Editing a minibinder against shikimate kinase

A methionine sits in a glycine-rich loop of shikimate kinase, the target, at the heart of the site this binder covers. Target helices flank it, offering a tryptophan on one side and a phenylalanine and a valine on the other.

The target sequence is: MSAPLIVLVGPMGVGKSTVGQLLAERLGTGYRDTDEDIVTAQGRAIAEIFVDEGEAAFRTLEKEAVRTALAEHEGVLALGGGAILDADTRALLAGQRVVYLSMDVEEAVKRTGLNAARPLLAVNPRKQWRELMEARRHLYEDVATAVVATDGRTPEEVTQAALDAVELKEA

The starting binder, 66 residues long, is: SEIERLADLLDKYGKKYPDPPSLFAGFDATFEQVGGKILREVMKKVKNPQVKYNFDAFMEQYPNAQ

Backbone model:
């Protein structure tokens, strides 16, 4: 049965695409991205899908794209940042080499004191963003075979760390 | 331009779904598709204040995002 050599998960901006392509080059295999698969299949930008049909419709498309890619692709596979929100997707990852590319949340803004002066619980986006990111962090950790921190590293260093973490080496 | 088109889409999305969790999902998915550089350019064209305010808070959680 086909299976990816490695699956990358992690939040937006962590470098999944760059590291994924470097991994594919180092391993002599292909790179596939489920968000690109959705765009290609739908012929629409993802933002357009969100406007026209909403997040739930996108998550349905995303779940199907991930299932298909896991069954077909034998190389490096990158998942969208929200793909692990789906429990069936997380179950499909349970046998795979899954690398969570992590990035620390910056805390410097919290030291200004302005947050204490304006505690807007119902409309405080900083608190809501933090809670959403923490919930996702737990999900990334639950599916990961290995966690590779990206902070302070070049894409090449992150790529090498990912290879080491799942014991995949060039011949 | 594609940047102006994406800005219009995010303005429309923010009018339909102004709550921060929905805006997070839209920003996250757009960022994944186009990258941080393009999304920052898109946000310069966004006119909806709710979208701009939430985008700033969103990016504070990823200060090193590309």
């Amino acid at each position: 049965m086909s299976a990816p050599l490695i699956v990358l998960v992690g939040p937006m901006g962590v470098g999944k695409s760059t590291v994924g392509q470097l991994l594919a080059e180092r391993l002599g295999t292909g790179y596939r991205d489920t968000d690109e698969d959705i765009v290609t299949a739908q012929g629409r930008a993802i933002a357009e899908i969100f406007v026209d049909e909403g997040e739930a419709a996108f998550r349905t498309l995303e779940k199907e794209a991930v299932r298909t890619a896991l069954a077909e692709h034998e190389g490096v596979l990158a998942l969208g940042g929200g793909a692990i929100l789906d429990a069936d997707t997380r179950a499909l990852l349970a046998g795979q080499r899954v690398v969570y590319l992590s990035m620390d949340v910056e805390e410097a803004v919290k030291r200004t004191g302005l947050n204490a002066a304006r505690p807007l619980l119902a409309v405080n986006p900083r608190k809501q963003w933090r809670e959403l990111m923490e919930a996702r962090r737990h999900l990334y950790e639950d599916v990961a075979t290995a966690v590779v921190a990206t902070d302070g590293r070049t894409p090449e260093e992150v790529t090498q760390a990912a290879l080491d973490a799942v014991e995949l080496k060039e011949a | 331009s594609e940047i102006e088109r994406l800005a219009d889409l995010l303005d429309k999305y923010g009018k339909k779904y102004p709550d921060p969790p929905s805006l997070f999902a839209g920003f996250d998915a757009t960022f994944e598709q186009v990258g941080g550089k393009i999304l920052r350019e898109v946000m310069k064209k966004v006119k909806n204040p709710q979208v701009k305010y939430n985008f700033d808070a969103f990016m504070e959680q990823y200060p090193n995002a590309q």

Every structure and effect on binding here comes from computation, not experiment. Each mutant is made from the best design so far, called the baseline, and compared with it.

Is P20D, in the binder's second helix, worth making? Probably not; binding is predicted to fall sharply. Binder P20 rests against target Q128, whereas the aspartate mutant cannot be placed reliably on the target. A negative charge may be unwelcome here, but there are no dependable new contacts to confirm that.

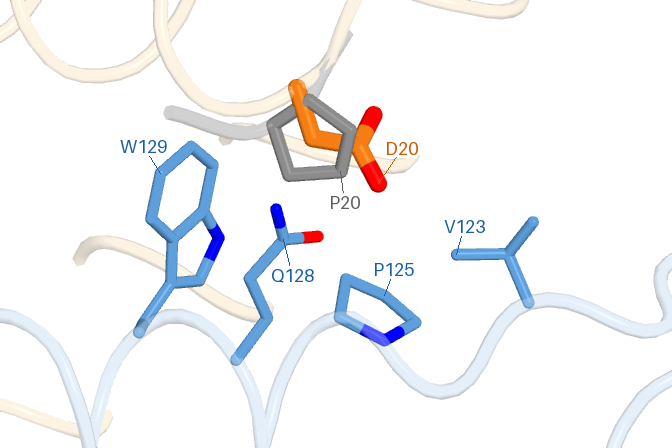
P20D is shown with target V123, P125, Q128 and W129, with the old side chain gray, the new one orange and target residues blue. Dashes in these pictures mark polar contacts in a single prediction; the text counts only contacts that most of the models share.

Is it true that F58M, in the binder's fourth helix, makes binding poorer? No, it is predicted to make it far stronger. The methionine lies against target M12 and W129, as the phenylalanine does, while binder F24 gains contact with target Q128 and binder Y62 with target W129. A flexible nonpolar chain may let its neighbours settle better than a rigid ring does. F58M joins the baseline.

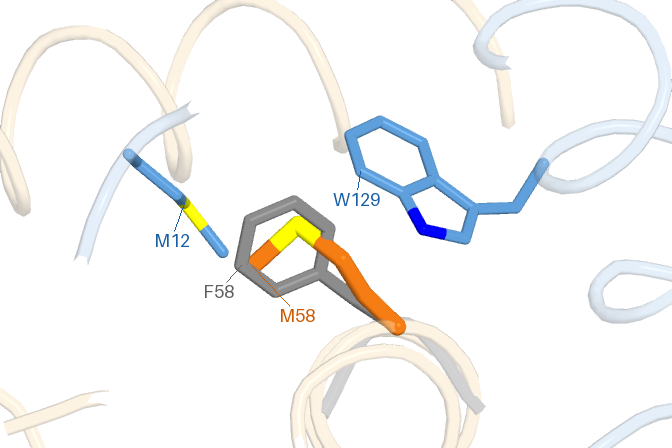
F58M is shown with target M12 and W129.

Does L9E, in the binder's first helix, enhance binding? No, it greatly reduces predicted binding. Binder L9 nestles against target A47, E48 and V51, and with glutamate no trustworthy bound arrangement emerges. The likely cost is trading nonpolar packing for a negative charge beside target E48.

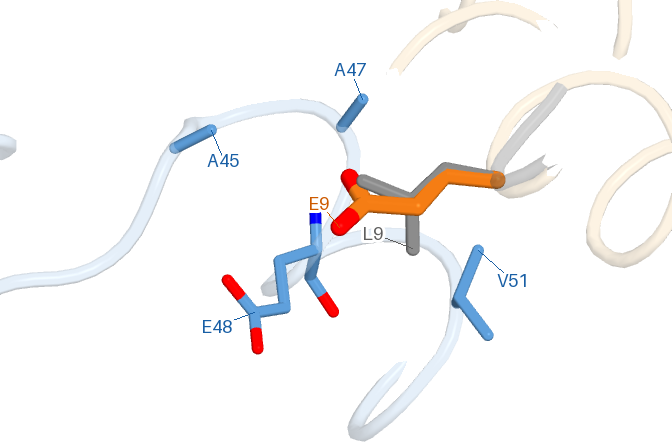
L9E is laid onto the earlier design's pose, beside target A45, A47, E48 and V51.

Would the P20G mutant bind less well than the baseline? No, it is expected to bind about as well, and the edit is set aside. Binder P20 now meets target V123, P125 and Q128, while glycine only grazes target Q128 and W129. New contacts nearby, such as binder P21 with target L132, may compensate. This suggests that the trouble with P20D is the added aspartate more than the lost proline.

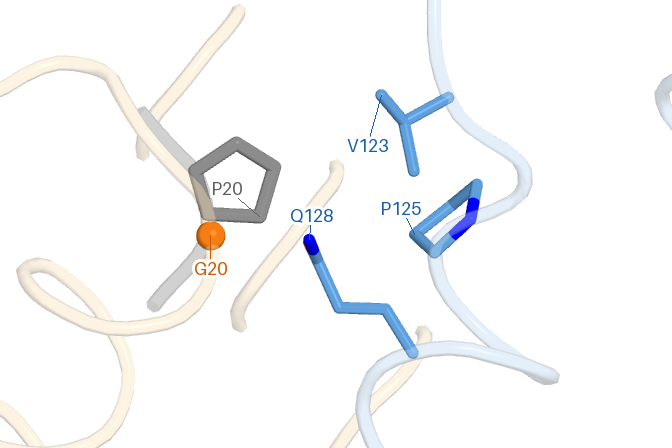
P20G is shown with target V123, P125 and Q128.

What happens to binding with E32Y, in the binder's second helix? It is predicted to drop steeply. Binder E32 forms a salt bridge with target K16 and hydrogen bonds to the backbone of target M12 and G81, despite the like charge of target D35 nearby. Tyrosine instead lies against target M12, D35 and I46 and hydrogen bonds to target D33, and the binder shifts position. A bulky neutral ring seems a poor substitute where a lysine and backbone groups hold a carboxylate.

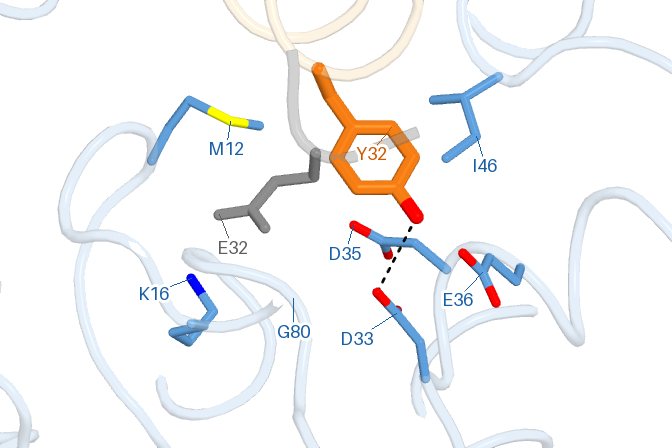
E32Y is shown with target M12, K16, D33, D35 and I46.

Is N54S, in the binder's fourth helix, worth a try? Not for binding; little change is expected. Asparagine and serine both just skim target P125. Binder Q61 gains a hydrogen bond to the backbone of target R126 without evident benefit, and the baseline stands.

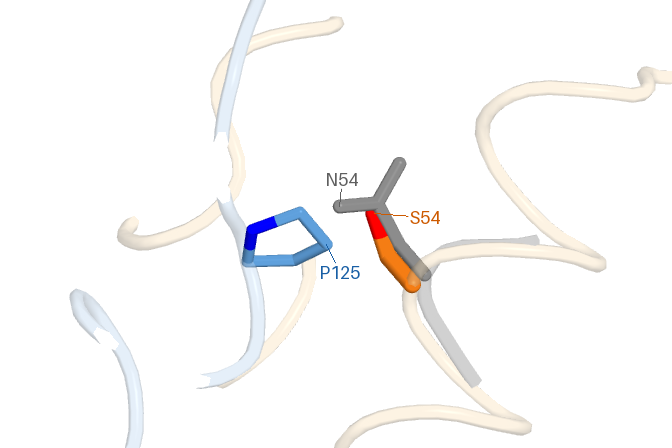
N54S is shown with target P125.

Should we believe that R5K, in the binder's first helix, weakens binding? No, predicted binding is comparable. Binder R5 makes a salt bridge with target E48, whereas lysine finds no lasting partner on the target. That bridge appears dispensable, though the baseline keeps its arginine.

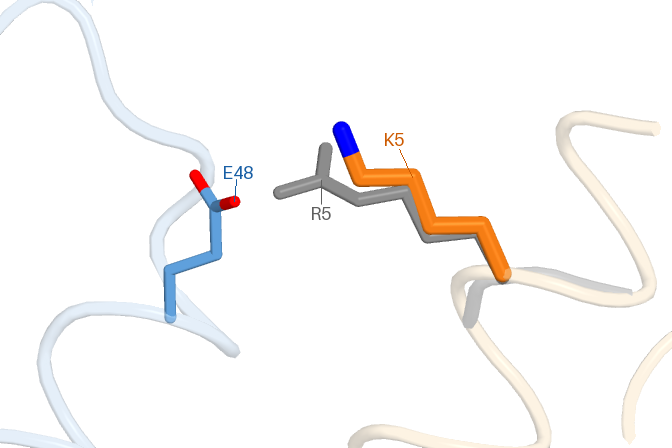
R5K is shown with target E48.

Does Y13F, also in the binder's first helix, improve binding? No, it reduces computed binding. Both rings sit against target F50 and V51, so the contacts do not explain why removing the hydroxyl matters.

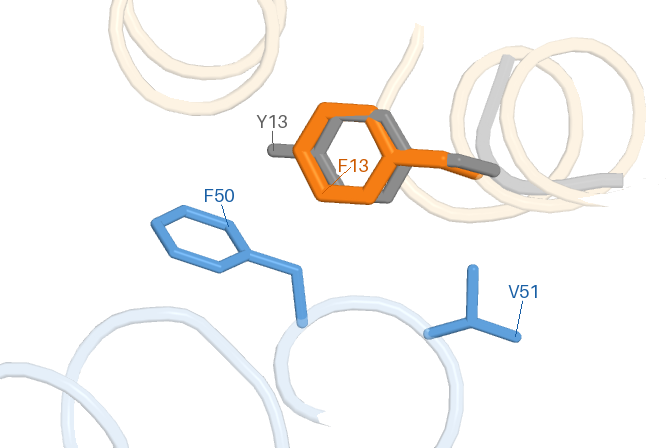
Y13F is shown with target F50 and V51.

Would the binder hold less well with M59L in its fourth helix? Yes, less well, by prediction. Binder M59 brushes target M12, while leucine keeps no regular contact. Elsewhere, despite some gains, binder E32 loses its hydrogen bond to the backbone of target M12, and binder Q33 parts from target V39 and A45. The harm may therefore be indirect.

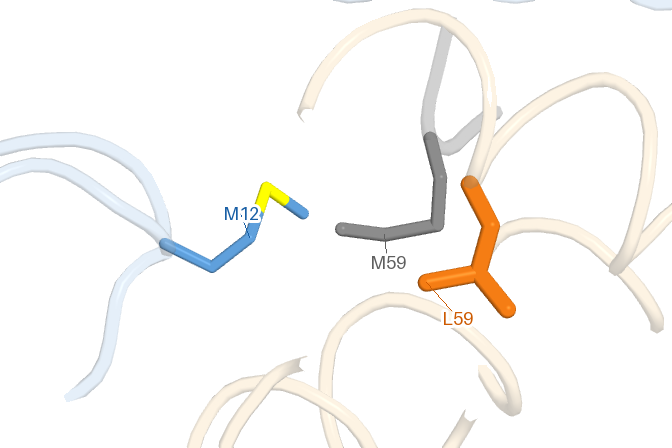
M59L is shown with target M12.

What does T30V, in the binder's second helix, do to binding? Modelled binding decreases. Threonine scarcely reaches target A47, and valine, with a methyl in place of the hydroxyl, settles against it. The closer contact leaves the loss unexplained, and shows that added packing need not help.

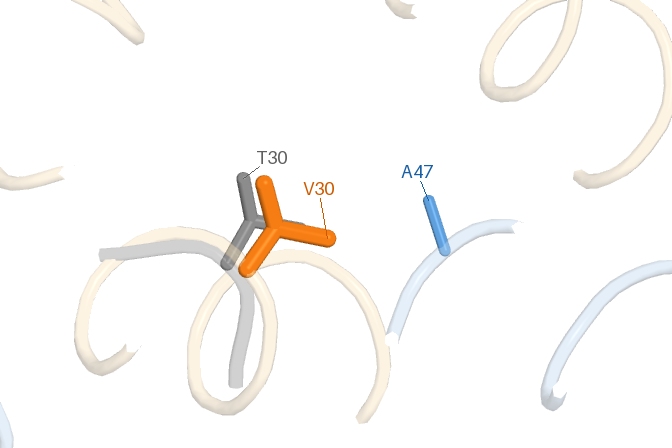
T30V is shown with target A47.

Is G26L, one turn earlier in that helix, worthwhile? Probably, yes; a gain in binding is predicted. Glycine hardly reaches target F50, whereas leucine presses against both target A47 and F50. It plausibly fills a nonpolar gap and may also steady the helix, since leucine favors helices more than glycine does. G26L is carried forward with F58M.

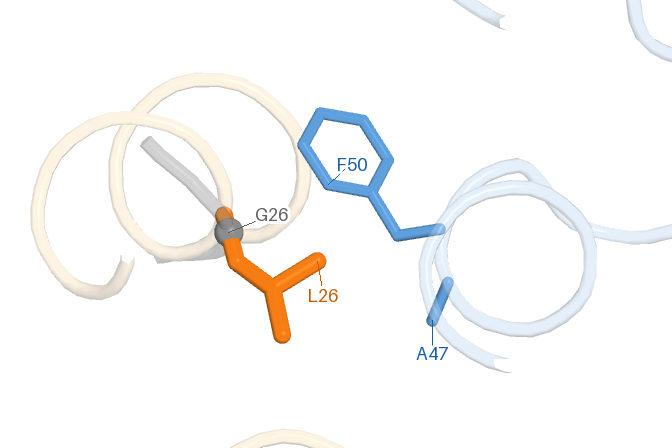
G26L is shown with target A47 and F50.

Is it the case that Q61P, in the binder's fourth helix, impairs binding? No, computed binding is similar, and the edit is not kept. Binder Q61 leans on target W129, while proline only skirts target V105, V109 and W129. Proline often disrupts helices, but may be tolerated here because this helix is ending.

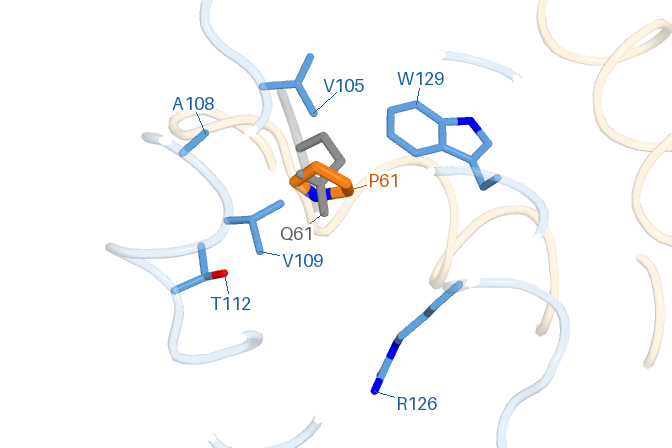
Q61P is shown with target V105, V109 and W129.

Does D28E, in the binder's second helix, strengthen binding? Yes, it is predicted to. Both acids touch target M12 and form a salt bridge with target R136, but glutamate also reaches target G81. Its extra methylene probably gives a better fit while preserving the charge pair. D28E enters the baseline.

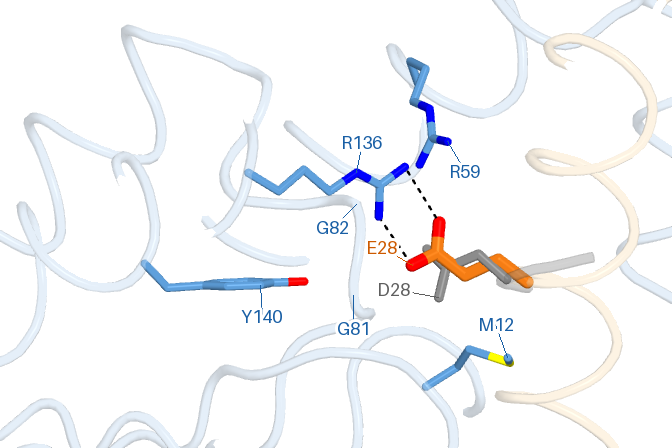
D28E is shown with target M12, G81 and R136.

Would Q33E, further along that helix, leave the binder weaker than the baseline? No, it is expected to bind about as well. Either side chain lies against target V39, A45 and I46, with a hydrogen bond to the backbone of I46. Shape seems to matter more than charge here, and glutamine stays.

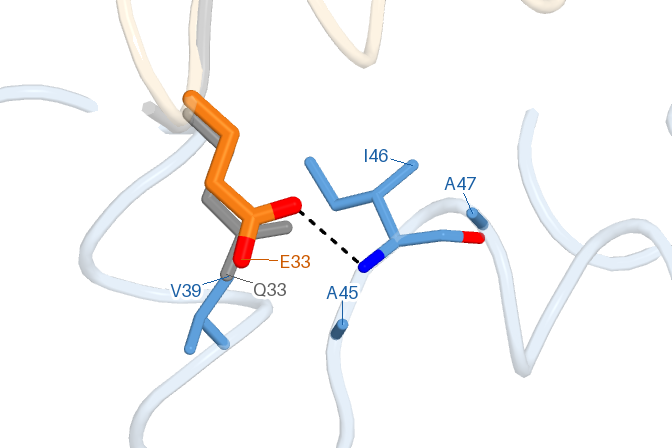
Q33E is shown with target V39, A45, I46 and A47.

What happens if Q61L is introduced into the binder? Predicted binding stays put, as does the baseline. Glutamine now contacts target W129 and R130, and leucine keeps both and adds target V105. Together with Q61P, this suggests a permissive position.

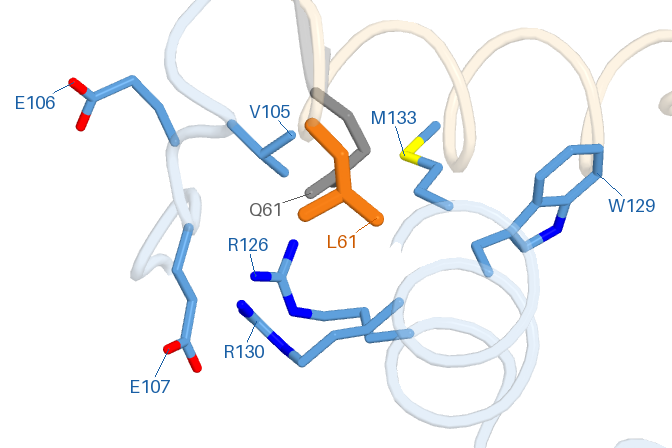
Q61L is shown with target V105, W129 and R130.

Is N54I worth adding to the binder? Not for binding; no real change is expected, so it is left out. Isoleucine turns asparagine's glancing contact with target P125 into proper packing, but binder P20 loses target P125 and Q128. The gains and losses may cancel.

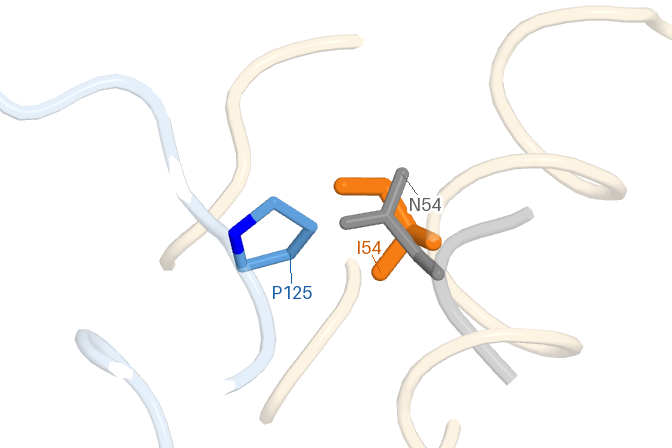
N54I is shown with target P125.

Is it true that the M59Y mutant binds more poorly than the baseline? Yes, according to the prediction. Tyrosine gives up methionine's light touch on target M12, and binder P20, F24 and A57 all lose target P125, although F24 gains other partners. As with leucine, the edit may unsettle how neighbouring parts of the binder meet the target.

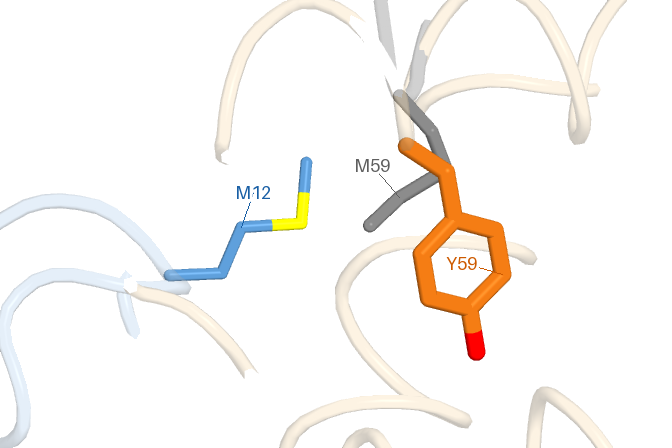
M59Y is shown with target M12.

The best design overall is G26L/D28E/F58M. It is predicted to bind far better than the start, and its interface is modelled with confidence.

Its sequence is: SEIERLADLLDKYGKKYPDPPSLFALFEATFEQVGGKILREVMKKVKNPQVKYNFDAMMEQYPNAQ

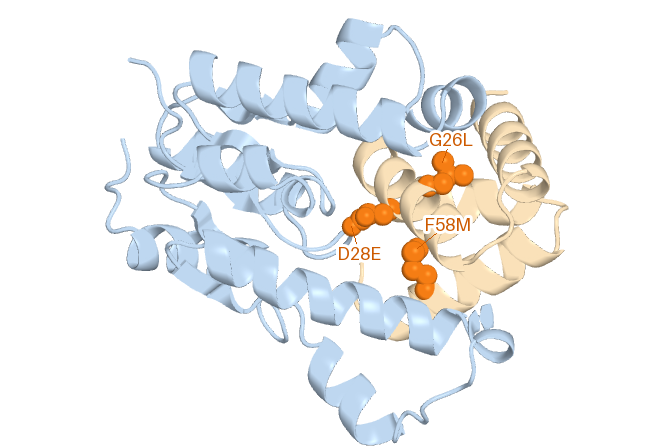
The whole final complex is shown with the target pale blue, the binder pale orange and the side chains of G26L/D28E/F58M as orange spheres.

At the centre of the site, the predictions favor two glutamates on the binder's second helix: E28 paired with target R136, and E32 held by target K16 and the backbone of G81. On the target helix bearing A47, F50 and V51, they favor nonpolar cover from binder L9 and L26, with tyrosine preferred to phenylalanine at binder position 13. Against target M12 and W129, they favor a flexible methionine over phenylalanine at binder position 58. Binder F24, F31 and Y62 also contact that region, though no edit tests them.

The predictions argue against an acid at binder position 9 or 20, tyrosine at 32, valine at 30, and leucine or tyrosine in place of binder M59. Binder positions 5, 33, 54 and 61 accept the substitutions tried with little predicted change, as position 20 accepts glycine, so these offer the most freedom once the central charges and nonpolar packing are in place.